# Reading an antibody interface with a Leptospira TfoX family protein

A tyrosine on a helix, surrounded by charged and polar side chains, is the landmark of this site on a TfoX family protein from Leptospira. The light chain of an antibody Fv lies against that helix, while the heavy chain holds a neighbouring loop.

Target: MAINEKLLERVRKSLEGQTNVEEKKMFGGLCFMVNGKMCICIRNDEIMCRIDPETIESILSKKKARQMIHNGHLMKGFVYVNEEDIKTKKEIEYWIQLSLDYNQKSPPAKKKVKKTKIKIPTKKKSSMPHS

Starting Fv: VH: QVQLVQSGAEVKKPGASVKVSCKAFGYTFTNHIMHWVRQAPGQGLEWVGWINPKSDRANYAQKFQGRVTMTRDTSISTAYMELSRLRSDDTAVYYCARADTGTHAFDIWGQGTMVTVSS VL: DIQMTQSPSSVSASVGDRVTIACRASESIINSLNWYQQRPGKAPQLLIYAADNLASGVPSRFSGSGSGTDFTLTINSLQPEDFATYYCQQYFLSPLTFGGGTKLEIK

Here is the predicted structure of the unmutated complex.
Amino acid sequence: MAINEKLLERVRKSLEGQTNVEEKKMFGGLCFMVNGKMCICIRNDEIMCRIDPETIESILSKKKARQMIHNGHLMKGFVYVNEEDIKTKKEIEYWIQLSLDYNQKSPPAKKKVKKTKIKIPTKKKSSMPHS
Amino acid sequence: QVQLVQSGAEVKKPGASVKVSCKAFGYTFTNHIMHWVRQAPGQGLEWVGWINPKSDRANYAQKFQGRVTMTRDTSISTAYMELSRLRSDDTAVYYCARADTGTHAFDIWGQGTMVTVSS
Amino acid sequence: DIQMTQSPSSVSASVGDRVTIACRASESIINSLNWYQQRPGKAPQLLIYAADNLASGVPSRFSGSGSGTDFTLTINSLQPEDFATYYCQQYFLSPLTFGGGTKLEIK
């Protein structure tokens, strides 16, 4: 599937204030790993945001987004937001910031035996390894 | 120990430029966004902008757009803020502040650099 | 831009008192609020991040609360070293903005 390049550039620009961002192909799209943890993905004309599960019901009462359902199960903490509902800089930054806020407190992803862009053992990430 | 050490006080005339340096110690310089914040005498804190030392990208408050340039030299772990076309109301203490990677709060501040603009 | 309004602008208190300082955002910032302490002649220091999290090395007499638009910094059992100016700061949307400050003075 072709990546929505305009949406991709908007998300990239919104993440310029982060120093540890990696882009990985996942979930049939492109995912932004912030401090080693999945934060936001782009798929088709949507962003998928990982946000605080405790806040989702309140946010969805006021904002257009849909929760992720996988095999009939609600995937708490994951919302899809259509490009048409984030046309302005303020609108996309709202979702980006919600995702960044949760990212700082979400569990770290499990490390693979080999990692894309692994640095030789003397380099440390500036982020908490398991925050 | 983690610290930020800034260049010394400066006295400038209106219309001049000033370049303040901020040298980082005790951490990986490119892993943290560097912010600049100023404080006029007896006044509150005002955000000037940030630089991403990894990418060399910067973002400025609209008030300073066109007059401020933030740069860095990663080989000496130093950030710079240059403010041009100085006016008397640019008189302030200028701070550099490191953003924490997890919380994004300013967890380490430089000692401040007094810039005085007087005719 | 998100405007941050602090109240009161100053407060006088005695050692041992409980002090509260308010900060209000012009629109919801969820919990994207930090608190800083600035002692006279010194750089600011981080006290509270993300509304209610105590920064490393900050005494437990400090606490933060609130969400949305209304936030509070509380100092329980005020100490002599707590006489300073306190600033709130939002980071929800650019540009980053600070409250006007609250100066805490000894009575």

All structures and outcomes here are computed predictions, not measurements. Numbering runs sequentially along each chain, not by an antibody scheme. Binder residues are marked heavy or light, and unmarked residues are the target's. Each design is built on and compared with the reference, the best design so far.

## 1. Light F92R and L93V

In CDR-L3, light Phe92 rests against Tyr94 and Gln97, and light Leu93 against Lys90 and Glu93. Predicted affinity falls sharply. The Fv cannot be placed reliably; losing hydrophobic cover over the helix is a plausible cause.

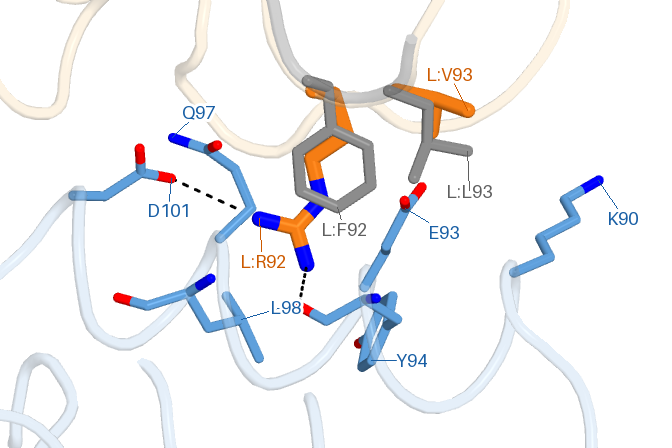
Light F92R and L93V near Lys90, Glu93, Tyr94 and Gln97, with old side chains gray, new ones orange and target residues blue. Each close-up shows one of several predicted models, with close polar atoms joined by dashes; some don't hold up in repeat predictions, and the text doesn't count them.

## 2. Heavy N52T and light E27N

Heavy Asn52 in CDR-H2 hydrogen-bonds to the backbone of Glu16 and Gln18, while light Glu27 in CDR-L1 forms a salt bridge with Lys90. The modelled interface deteriorates badly, leaving no trustworthy pose. Threonine may lack the amide's reach, and asparagine cannot supply the charge, but either loss could be responsible.

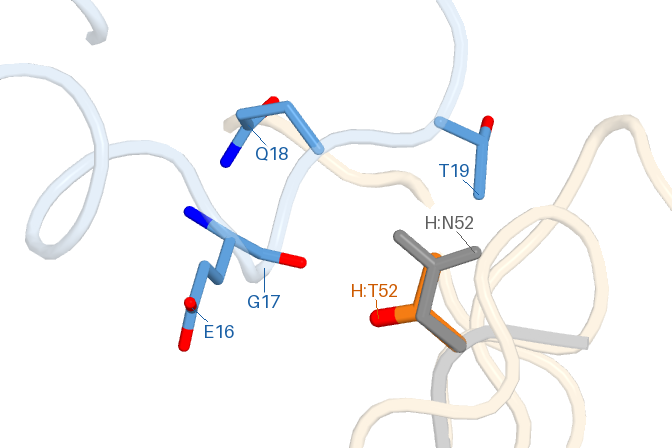
Heavy N52T, laid onto the reference pose, beside target residues Glu16 to Thr19.

## 3. Heavy G102E and light E27P

Heavy Gly102 in CDR-H3 only grazes Gln104; light Glu27 pairs with Lys90. This design is expected to be a much weaker binder. The new glutamate merely brushes Asn35 and Gln104, the proline finds no lasting partner, and light Leu93 loses Lys90. The hold on that lysine seems to be surrendered for little return.

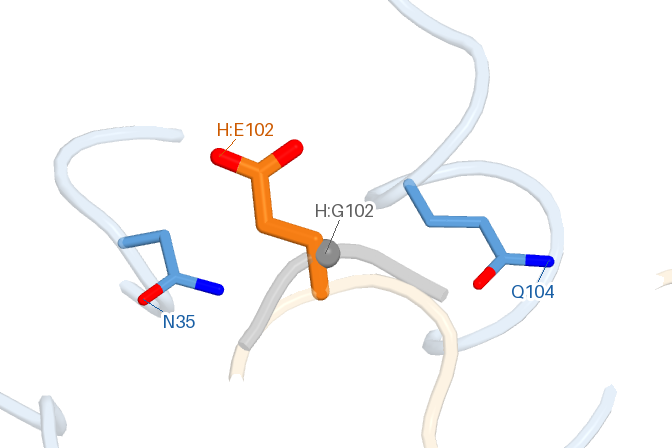
Heavy G102E with target Asn35 and Gln104.

## 4. Light N31D and Y91D

Light Asn31 in CDR-L1 lightly touches Asp101, and light Tyr91 in CDR-L3 leans on Gln97. Predicted affinity falls. Light Asp31 gains a salt bridge to Lys105 but sits close to Asp101, where repulsion may outweigh it. Light Asp91 scarcely reaches Gln97, and the backbone of heavy Thr101 loses its hydrogen bond to Asn35.

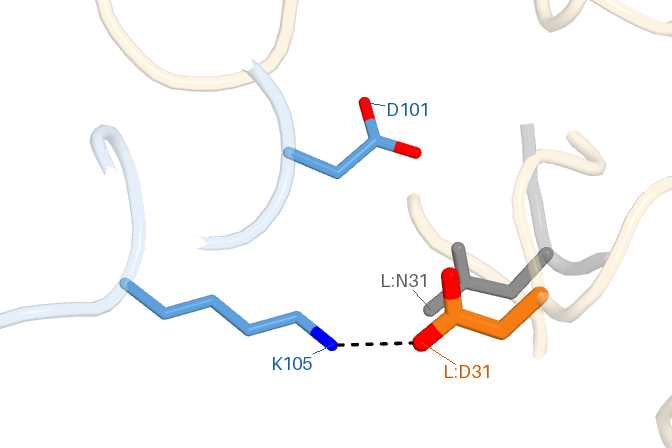
Light N31D with target Asp101 and Lys105.

## 5. Heavy I33V and light L93D

Heavy Ile33 in CDR-H1 covers Gly17 and Thr19, and light Leu93 lies along Lys90 and Glu93. The modelled interface deteriorates severely, and the binding orientation is uncertain. Valine removes just one carbon, so the likelier culprit is a carboxylate replacing leucine beside Glu93.

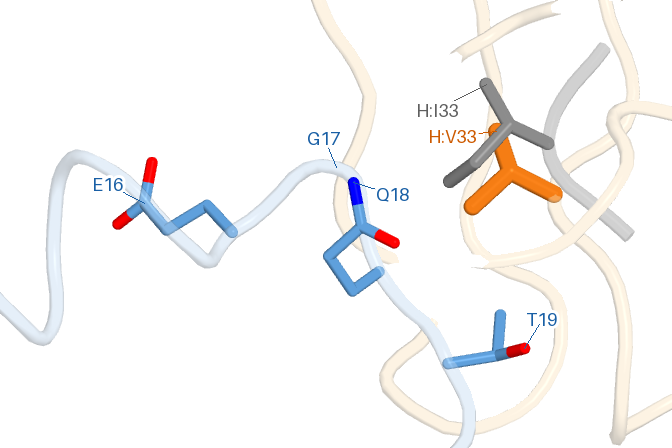
Heavy I33V beside target residues Glu16 to Thr19.

## 6. Light F92A and L93W

These mutations shift bulk from light Phe92, over Tyr94 and Gln97, to the place of light Leu93, over Lys90 and Glu93. A far weaker binder is expected. No dependable complex emerges, which suggests that an aromatic ring one position along cannot substitute for the original pair.

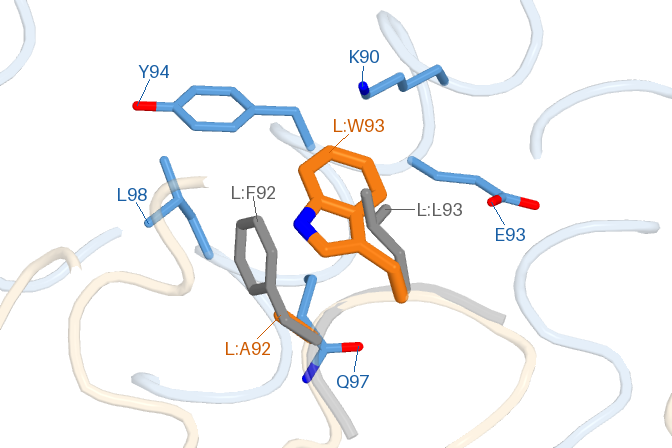
Light F92A and L93W near target Lys90, Glu93, Tyr94 and Gln97.

## 7. Light I30V and S32T

In CDR-L1, light Ile30 contacts Leu98 and light Ser32 hydrogen-bonds to Asp101. Predicted affinity falls steeply. The Fv moves: the valine now meets Tyr94, the threonine meets Gln97, and light Phe92 picks up Glu93. These contacts apparently cannot replace those to Leu98 and Asp101, so even conservative substitutions can disturb this fit.

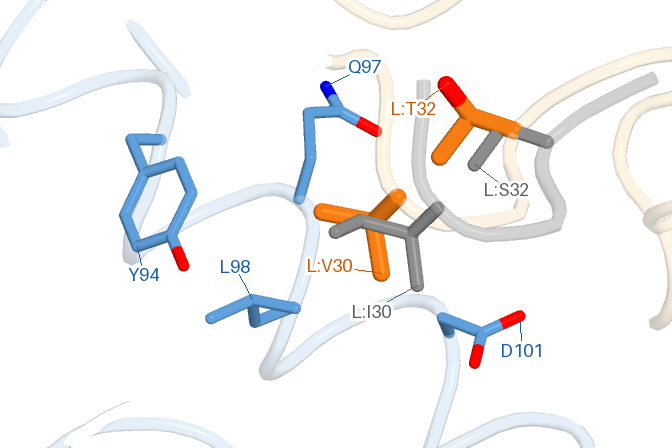
Light I30V and S32T with target Tyr94, Gln97, Leu98 and Asp101.

## 8. Heavy R57K and G102N

Heavy Arg57 in CDR-H2 forms a salt bridge with Glu16, and heavy Gly102 hardly engages Gln104. The modelled interface improves, and this design replaces the starting Fv as the reference. Heavy Lys57 rests against Glu16 without the salt bridge, while heavy Asn102 lies against Gln104 and hydrogen-bonds to its backbone. The asparagine probably supplies the gain, since an amide can donate hydrogen bonds where the earlier glutamate cannot, though neither mutation is tested alone.

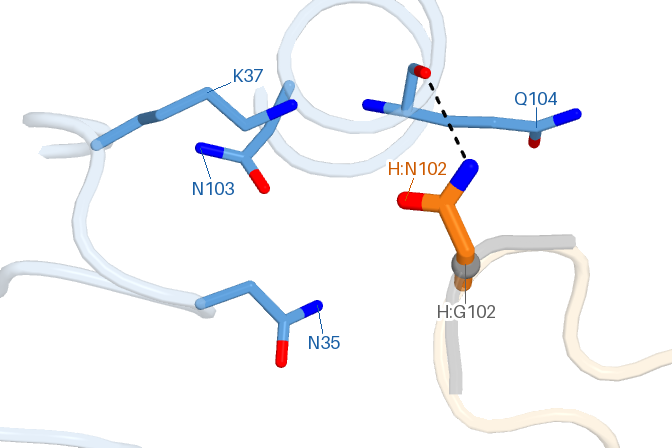
Heavy G102N with target Asn35, Lys37, Asn103 and Gln104.

## 9. Light N31Y and Y91G

In this reference, light Asn31 skims Asp101 and Lys105, and light Tyr91 makes only glancing contact with Gln97, Asp101 and Gln104. Predicted affinity rises, and both mutations are carried forward. Light Tyr31 spreads across Asp52, Thr55 and Asp101, while light Gly91 just brushes Gln97. A ring seems better used at the new position, where it covers an acidic patch without adding negative charge.

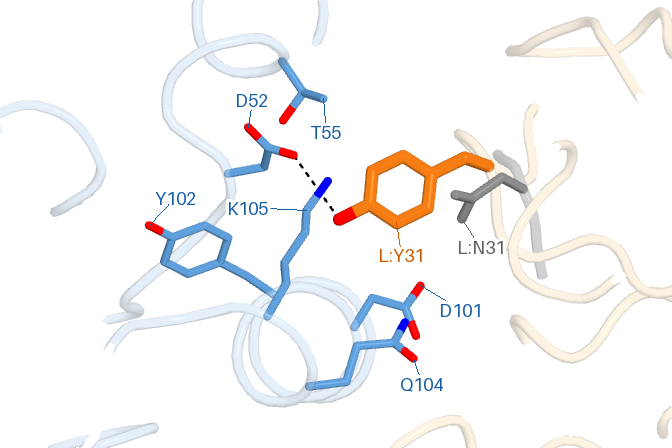
Light N31Y with target Asp52, Thr55, Asp101 and Lys105.

## 10. Heavy K54S and light G91T

Heavy Lys54 in CDR-H2 lies against Thr19 and hydrogen-bonds to its backbone; light Gly91 is at the fringe of Gln97. The modelled interface deteriorates markedly. The pose changes, the serine hardly reaches Thr19, and the threonine gains nothing at Gln97. Losing the lysine's long reach is a reasonable explanation.

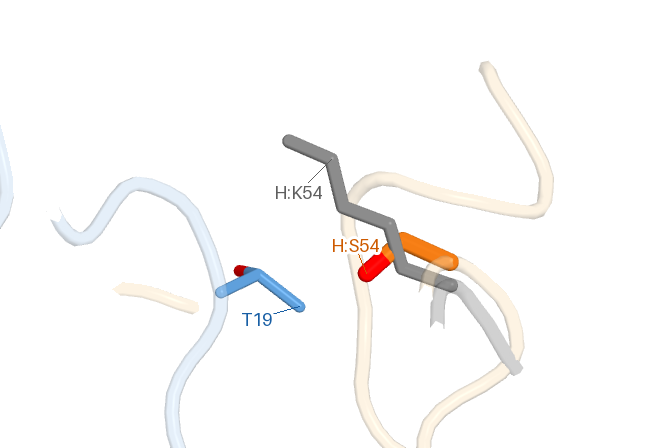
Heavy K54S with target Thr19.

## 11. Heavy I33Y and T103Y

Heavy Ile33 sits over Gly17 and Thr19, and heavy Thr103 in CDR-H3 grazes Gln104. The result is expected to be a much weaker binder. Without a credible pose the cause is unclear, but one or both rings may be too bulky for the available space.

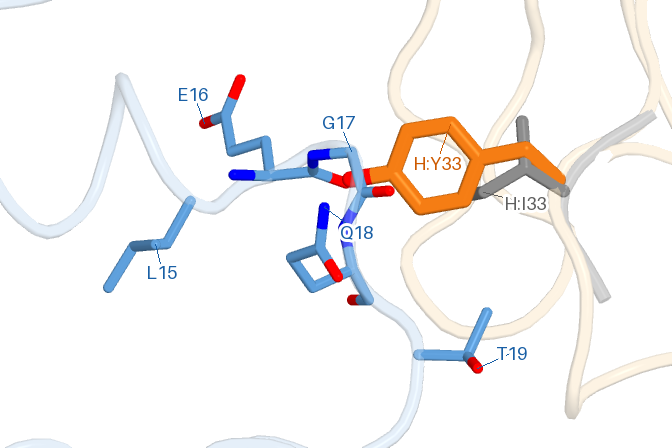
Heavy I33Y, laid onto the reference pose, beside target residues Leu15 to Thr19.

## 12. Heavy I33V and T101N

Heavy Ile33, on Gly17 and Thr19, now changes alongside heavy Thr101, a CDR-H3 residue in faint contact with Asn35. Predicted affinity rises, making this the reference. Heavy Val33 keeps Gly17 but releases Thr19, while heavy Asn101 hydrogen-bonds to Thr19 and, through its own backbone, to Gln18. Polar contacts appear to repay the lost packing. The valine's acceptability here also points to light L93D as the problem in design 5.

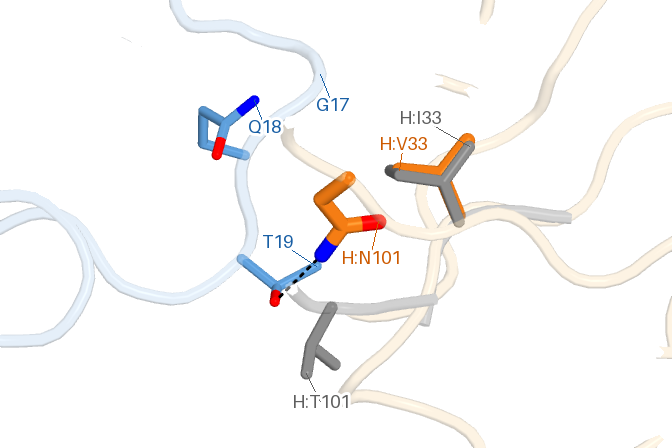
Heavy T101N and I33V with target Gly17, Gln18 and Thr19, the old binder laid onto the new pose.

## 13. Heavy N31T and N101E

Heavy Asn31 in CDR-H1 bonds to Thr19 through its own backbone, and heavy Asn101 links Gln18 and Thr19. The modelled interface deteriorates greatly. In a shifted pose, heavy Thr31 keeps its bond, but heavy Glu101 trades both partners for a backbone bond to Asn35, and heavy Lys54 loses its packing against Thr19. Heavy Asn102 exchanges its reference bonds to Asn35 and Gln97 for one to the Gln104 backbone, and heavy His104 gains a bond to Gln18. Replacing the CDR-H3 amide with a longer acid probably drives this rearrangement.

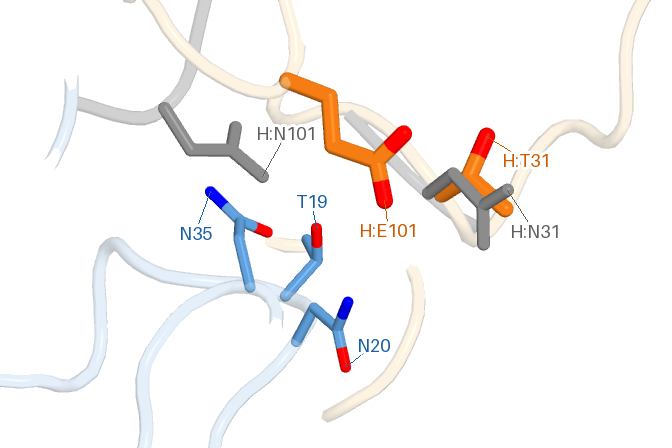
Heavy N101E and N31T with target Thr19, Asn20 and Asn35, the old binder laid onto the new pose.

## 14. Light Y31K and F92N

Light Tyr31 covers Asp52, Thr55 and Asp101, and light Phe92 covers Tyr94, Gln97 and Leu98. Predicted affinity falls a long way, and the Fv has no convincing placement. Lysine could in principle complement the aspartates, but any attraction seems insufficient to offset removing both rings.

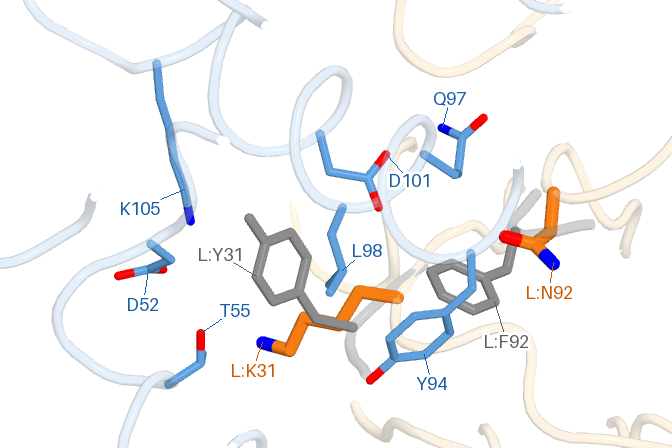
Light Y31K and F92N with target Asp52, Thr55, Tyr94, Gln97, Leu98 and Asp101.

## 15. Heavy H104Q and light Y49L

Heavy His104 in CDR-H3 has marginal contact with Gln97, as does the framework residue light Tyr49 with target Gln104. This design is expected to be a weaker binder. Heavy Gln104 gains a hydrogen bond to Gln97, while light Leu49 makes no consistent target contact. These contacts do not explain the decline.

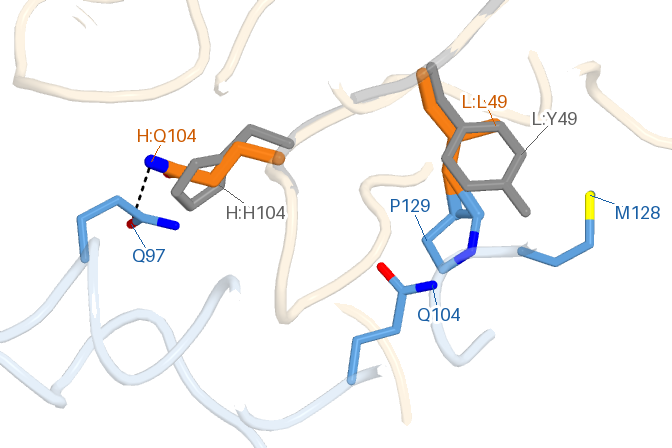
Light Y49L and heavy H104Q with target Gln97, Gln104, Met128 and Pro129.

## 16. Heavy H32S and N102M

Heavy His32 in CDR-H1 brushes Thr19. Heavy Asn102 nestles against Leu100 and Gln104, hydrogen-bonding to Asn35, Asn103 and the Leu100 backbone, and through its own backbone to Gln97. Predicted affinity falls. The serine still only brushes Thr19. The methionine contacts Val34, Leu100, Asn103 and Gln104 but retains only the hydrogen bond to Gln97, and light Tyr31 loses Asp52 and Thr55. Filling this niche seems less useful than satisfying its polar groups.

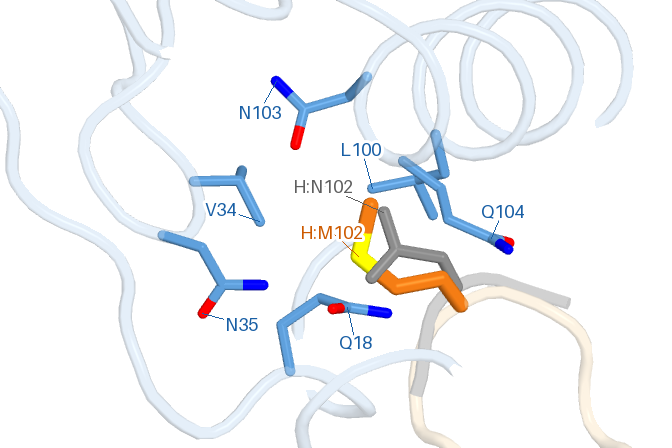
Heavy N102M with target Val34, Asn35, Leu100, Asn103 and Gln104.

## What this target wants from a binder

Design 12 is the best overall and is expected to be a far stronger binder than the start, with a confidently predicted interface. It carries heavy I33V, R57K, T101N and G102N, plus light N31Y and Y91G.

Final Fv: VH: QVQLVQSGAEVKKPGASVKVSCKAFGYTFTNHVMHWVRQAPGQGLEWVGWINPKSDKANYAQKFQGRVTMTRDTSISTAYMELSRLRSDDTAVYYCARADNNTHAFDIWGQGTMVTVSS VL: DIQMTQSPSSVSASVGDRVTIACRASESIIYSLNWYQQRPGKAPQLLIYAADNLASGVPSRFSGSGSGTDFTLTINSLQPEDFATYYCQQGFLSPLTFGGGTKLEIK

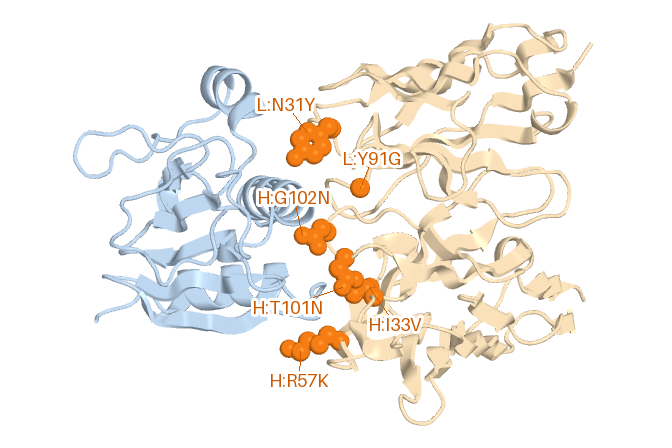
The final complex, target pale blue and binder pale orange, with side chains that differ from the start as orange spheres.

Because the mutations come in pairs, individual preferences remain inferences. Along the helix, the predictions favor hydrophobic cover from light Ile30, Phe92 and Leu93, bordered by light Glu27 pairing with Lys90 and light Ser32 bonding to Asp101. An uncharged aromatic, light Tyr31, extends that surface to Asp52 and Thr55, while light position 91 can do without a ring.

At the loop from Glu16 to Thr19, they favor modest aliphatic bulk at heavy position 33 beside heavy Trp50, with heavy Asn52 and Lys54 reaching the target backbone. In CDR-H3 they favor short, neutral amides: heavy Asn101 toward Thr19, and heavy Asn102 between Asn35 and the end of the helix.

The predictions argue against acids at heavy positions 101 and 102 or light positions 31 and 93, against paired bulky rings at heavy positions 33 and 103, and against replacing light Phe92 or trading the hydrogen bonds of heavy Asn102 for hydrophobic bulk.